Side-chain choices in a minibinder against Q9VHN3

A binder for this site on the protein with UniProt accession Q9VHN3 had to satisfy several kinds of chemistry at once: loop backbone in need of hydrogen-bond partners, tyrosine and proline rings offering nonpolar surface, and charged side chains nearby.

Target sequence: MDPDDDLVLENEAEEIERLQLPEELKKPIDPEEEDERVARIEFNCSGCEMHEMVHYFGRKPPFALGVIYPEDNYVMRDPFQPPPPRWQSKPEYYIAMGTKCSICSKTVCKDPGCSFYYTASFCLPCGKEELKNWPPEAQARIRKQMSVSQGRQT

Starting sequence of the 102-residue minibinder: DPSETVIVIIVGDDPEELEEALEEIVEEAERLGRDWIQREIDGRIIVLVRNLWERDAERIAELAEELAEELGVEVVVEIVEGLSETEAIRLAWELLMELEEE

Every structure and effect described here came from computational prediction of the interface, and none was measured.

In the starting design, the binder's second strand ran along target residues L65 to P70, with binder Q38 and E40 pairing backbone to backbone with target I68 and G66. The preceding binder loop met target Y117 and T119, while the third helix lay against target S89 to Y94. Each variant was built on the running best, initially this design, and compared with it. All substitutions were in the binder.

1. D to M at position 35 gave essentially no predicted change from the running best. Methionine rested against target Y117, as the loop aspartate had. Elsewhere, binder R55 gained a salt bridge to target E137, while the third helix lost hydrogen bonds to the target backbone. These shifts may have cancelled, and aspartate stayed.

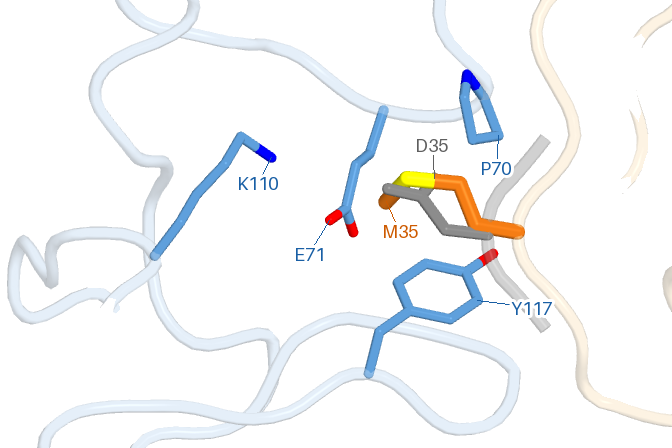
D to M at position 35, with the old side chain in gray, the new one in orange, and target P70, E71, K110 and Y117 in blue. Here and below, any dashes link polar atoms that lie close in one sampled model; a bond that most other predictions lack is treated as absent in the text.

2. For T to I at position 86, predicted binding was down. The threonine, in the third helix, had hydrogen-bonded to the backbone of target Y94. Isoleucine is similarly branched but has no hydroxyl, so lost polarity was a plausible cause. The variant could not be placed reliably on the target, however, and it was dropped.

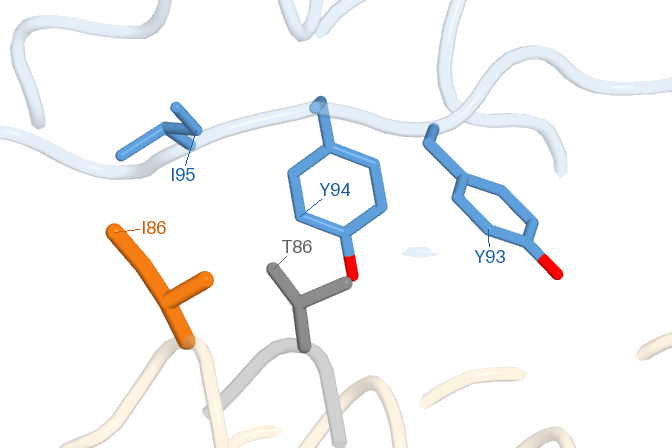
T to I at position 86, with target Y93, Y94 and I95.

3. With D to N introduced at position 35, the computed affinity probably fell. Asparagine kept the size of the aspartate that had touched target Y117 but removed its charge. That hinted at a role for the acid, although no dependable model of the complex emerged to support the idea. Aspartate again stayed.

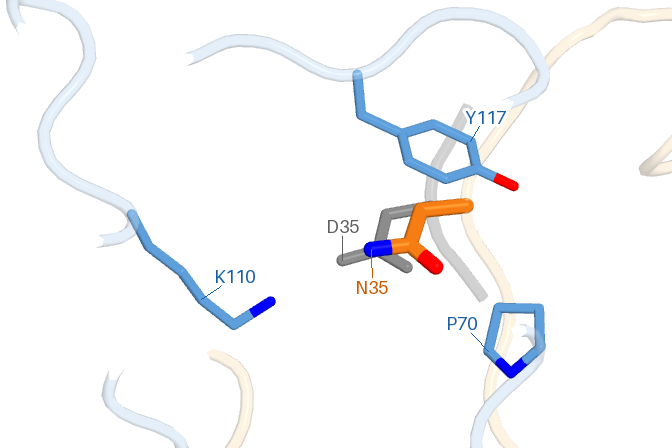
D to N at position 35, with target P70, K110 and Y117.

4. Substituting D to E at position 35 improved the binder's modelled grip on the target. Glutamate preserved the contact with target Y117, added one with target P70, and formed a salt bridge to target K110. Its extra methylene apparently brought the carboxylate within reach of the lysine. Although binder R90 lost its hydrogen bond to the backbone of target P91, this variant became the running best.

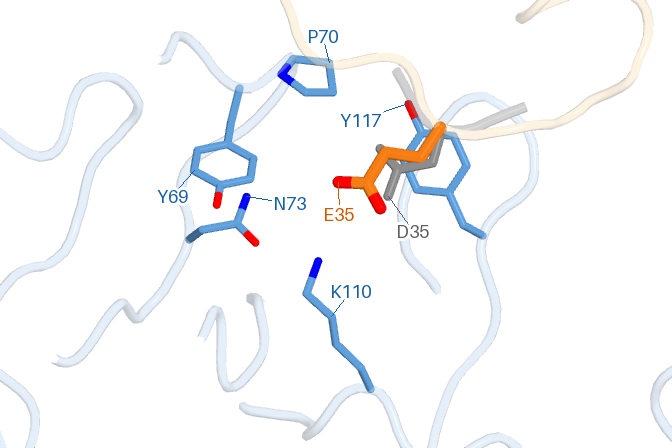
D to E at position 35, with target P70, K110 and Y117.

5. T to N at position 86 was predicted to be about level with the running best. Asparagine gave up the hydrogen bond to the backbone of target Y94 and only grazed target Y94 and I95. Either that bond was dispensable or other new contacts compensated, such as a salt bridge from binder D1 to target R141. The substitution was not kept.

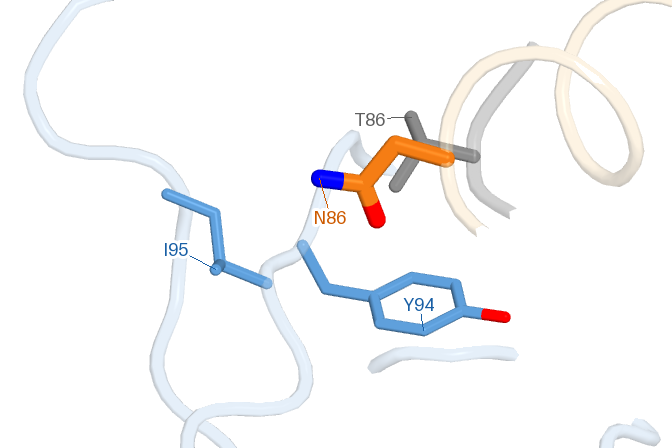
T to N at position 86, with the old binder overlaid on the new pose beside target Y94 and I95.

6. For R to Y at position 39, expected binding was flat. The arginine, in the second strand, had hydrogen-bonded to the backbone of target L65 and lain along target L65 to V67, whereas tyrosine retained only the contact with target G66. Other contacts also disappeared, though binder R34 gained one with target R141. The contacts did not explain why this cost so little, and arginine remained.

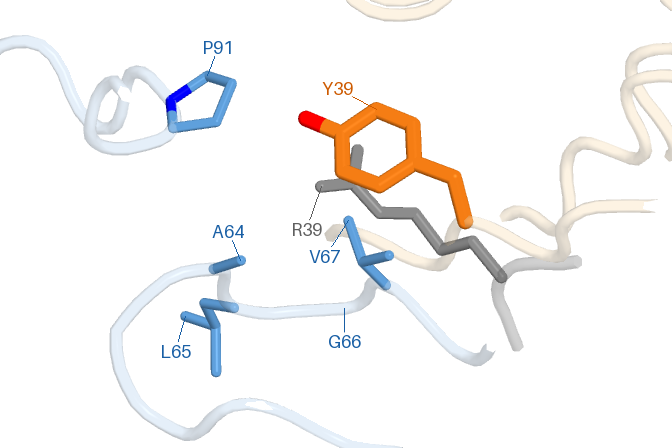
R to Y at position 39, with target L65, G66, V67 and P91.

7. With T to Q introduced at position 86, the predicted affinity rose. Glutamine leaned against target Y94 in place of threonine's hydrogen bond. Meanwhile, binder E85 gained a salt bridge to target K110, and binder W53 a hydrogen bond to target E137. Together with isoleucine and asparagine, this suggested that the position suited a polar side chain, preferably one long enough to pack. Glutamine was carried forward.

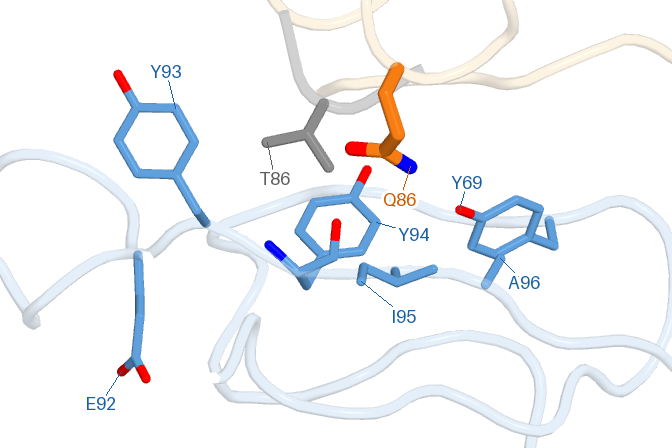
T to Q at position 86, with target Y69, Y93, Y94 and I95.

8. Substituting E to V at position 35 greatly loosened the modelled grip and left no trustworthy bound arrangement. Short, branched valine could not reproduce glutamate's salt bridge to target K110. The series suggested that both length and negative charge helped: methionine and aspartate each offered one, asparagine and valine neither, and glutamate both. Glutamate was retained.

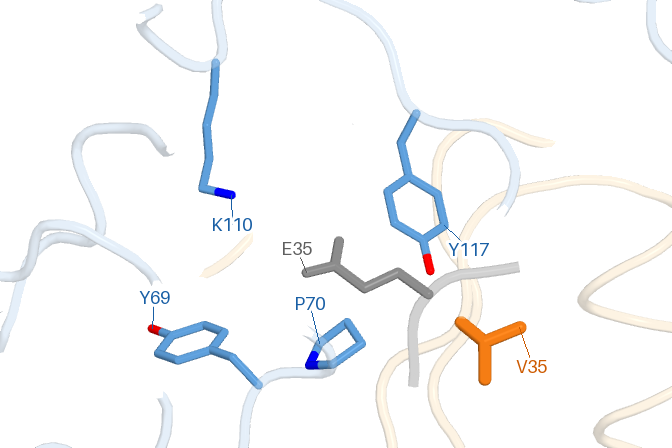
E to V at position 35, with target Y69, P70, K110 and Y117.

9. E to K at position 40, together with I to M at position 89, gave a large predicted improvement on the running best. Lysine kept the strand's backbone hydrogen bond with target G66, while methionine, in the third helix, only brushed target Y94, where isoleucine had packed. Binder W36 gained contact with target I68 and binder Q86 with target I95, but the two polar contacts acquired in variant 7 vanished. The contacts did not account for so large a gain, and neither substitution could be credited alone. Both were carried forward.

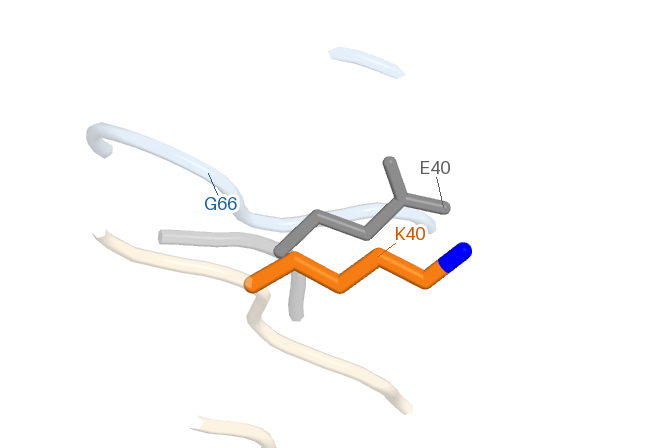
E to K at position 40, with target G66.

10. For D to W at position 1 combined with W to K at position 36, computed binding was down. The new terminal tryptophan lay against target K144, whereas aspartate had scarcely reached target V148. In the strand, binder W36 had covered target I68, Y69 and P70, but lysine merely skimmed target P70 and Y117. Losing that broad ring seemed the likelier cause, although the substitutions were not tested separately. Neither was kept.

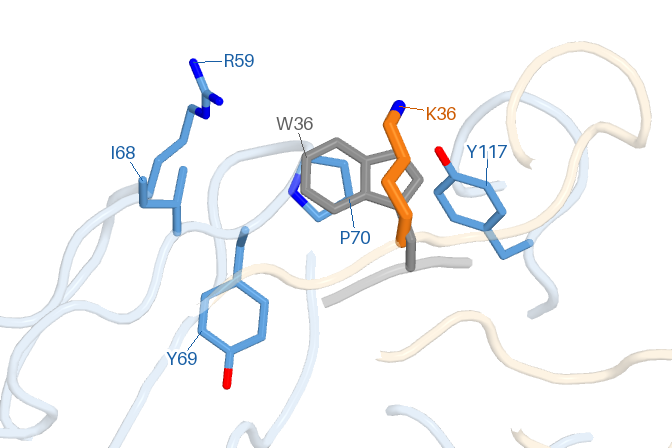
W to K at position 36, with target I68, Y69, P70 and Y117.

11. With R to F at position 34 and W to Y at position 53, both in loops, the predicted affinity held steady. Phenylalanine settled against target R141, replacing arginine's glancing contacts with target Y117, I142 and Q145. Tyrosine kept tryptophan's contact with target R141 and added target K144. The extra packing brought no evident net benefit, so the running best stood.

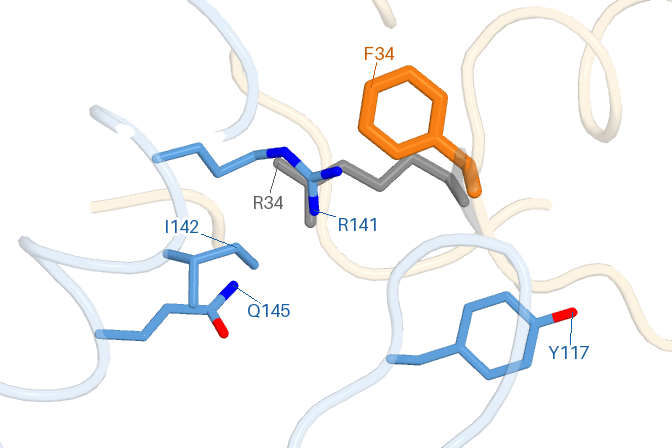
R to F at position 34, with target Y117, R141, I142 and Q145.

12. Substituting R to Y at position 34 and Q to I at position 38 slightly improved the modelled grip. Tyrosine lay against target R141, while isoleucine preserved glutamine's backbone pairing and packing with target I68. Binder P2 and W53 also gained contact with target K144, and binder W93 with target K90. An aromatic ring can suit a neighboring arginine, and isoleucine favors strands, so either might have helped, though phenylalanine had made the same contact in variant 11 without a net gain. Both substitutions were carried forward.

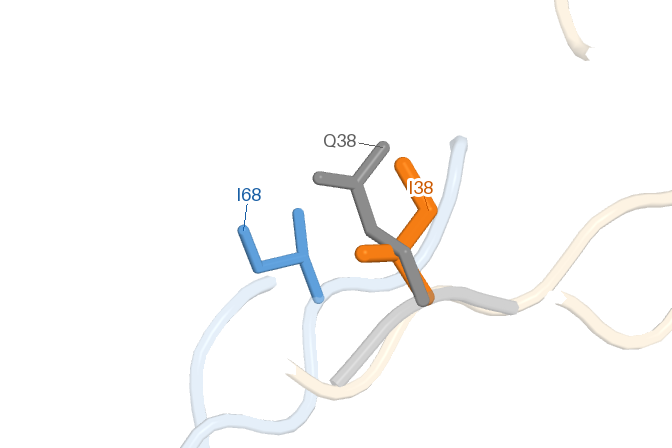
Q to I at position 38, with target I68.

13. P to Q at position 2 produced no appreciable predicted change from the running best. Proline, in the terminal loop, had rested against target R141, K144 and Q145. Glutamine concentrated on target R141, hydrogen-bonding to its backbone and side chain, while the binder's strand lost some packing with target G66 and I68. The trade may have been roughly even, and proline stayed.

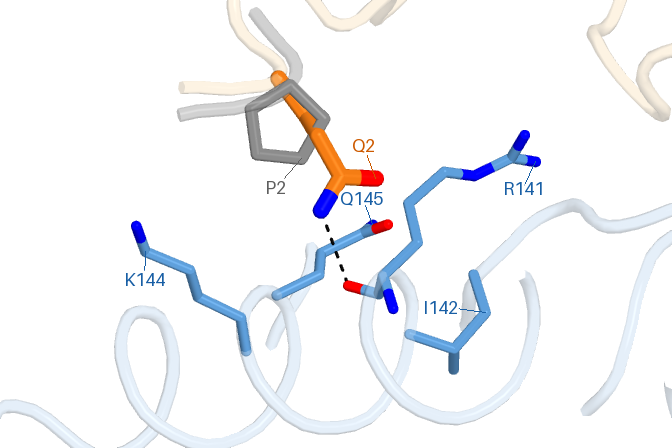
P to Q at position 2, with target R141, I142, K144 and Q145.

14. For L to I at position 32, expected binding was flat. Leucine, in the first helix, had made only marginal contact with target Y118 and R141, and isoleucine just reached target Y118. Exchanging similar side chains at the rim plausibly mattered little, and leucine was retained.

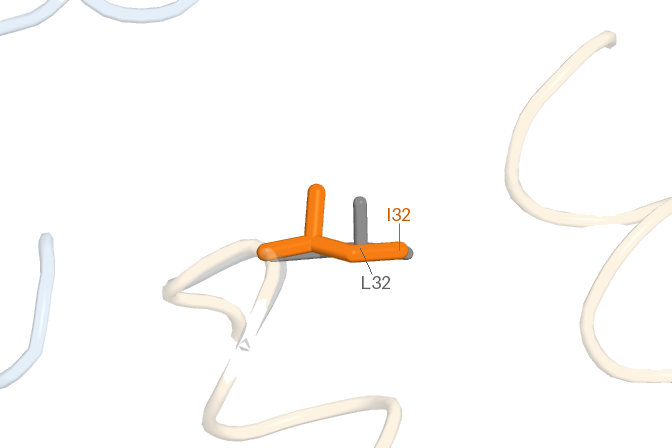
L to I at position 32, with no target residue near enough to be drawn.

The best design overall was variant 12, which was predicted to bind far better than the start. It carried R to Y at position 34, D to E at 35, Q to I at 38, E to K at 40, T to Q at 86 and I to M at 89.

Final sequence: DPSETVIVIIVGDDPEELEEALEEIVEEAERLGYEWIIRKIDGRIIVLVRNLWERDAERIAELAEELAEELGVEVVVEIVEGLSEQEAMRLAWELLMELEEE

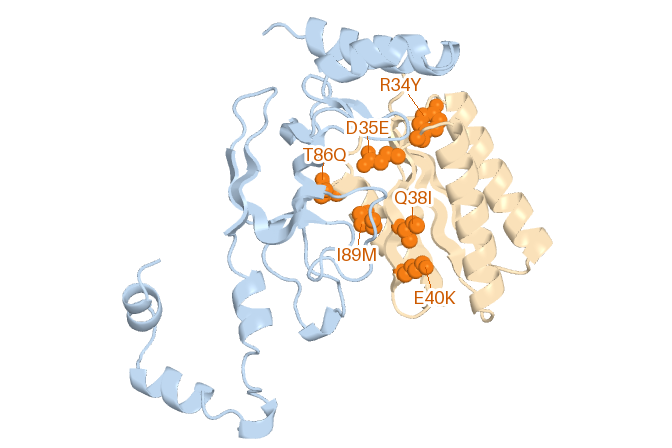
The whole final complex, with the target in pale blue, the binder in pale orange, and side chains that differ from the start as orange spheres.

Taken together, the predictions favored a binder strand paired through the backbone at positions 38 and 40 with target I68 and G66, and probably a broad aromatic side chain at position 36 to cover target I68 to P70. The clearest individual preferences were for a long acid at position 35, reaching target K110, and a long polar side chain at position 86, beside target Y94 and I95. Lysine 40 with methionine 89 was strongly favored, and tyrosine 34 with isoleucine 38 slightly, in each case as a pair. In the final model, binder P2, Y34 and W53 gathered around target R141, while binder E85, R90 and W93 helped seat the third helix. The replacements tried at positions 2, 32 and 39 made little difference. The predictions argued against valine and probably asparagine at position 35, isoleucine at position 86, and the combination of lysine at 36 with tryptophan at 1.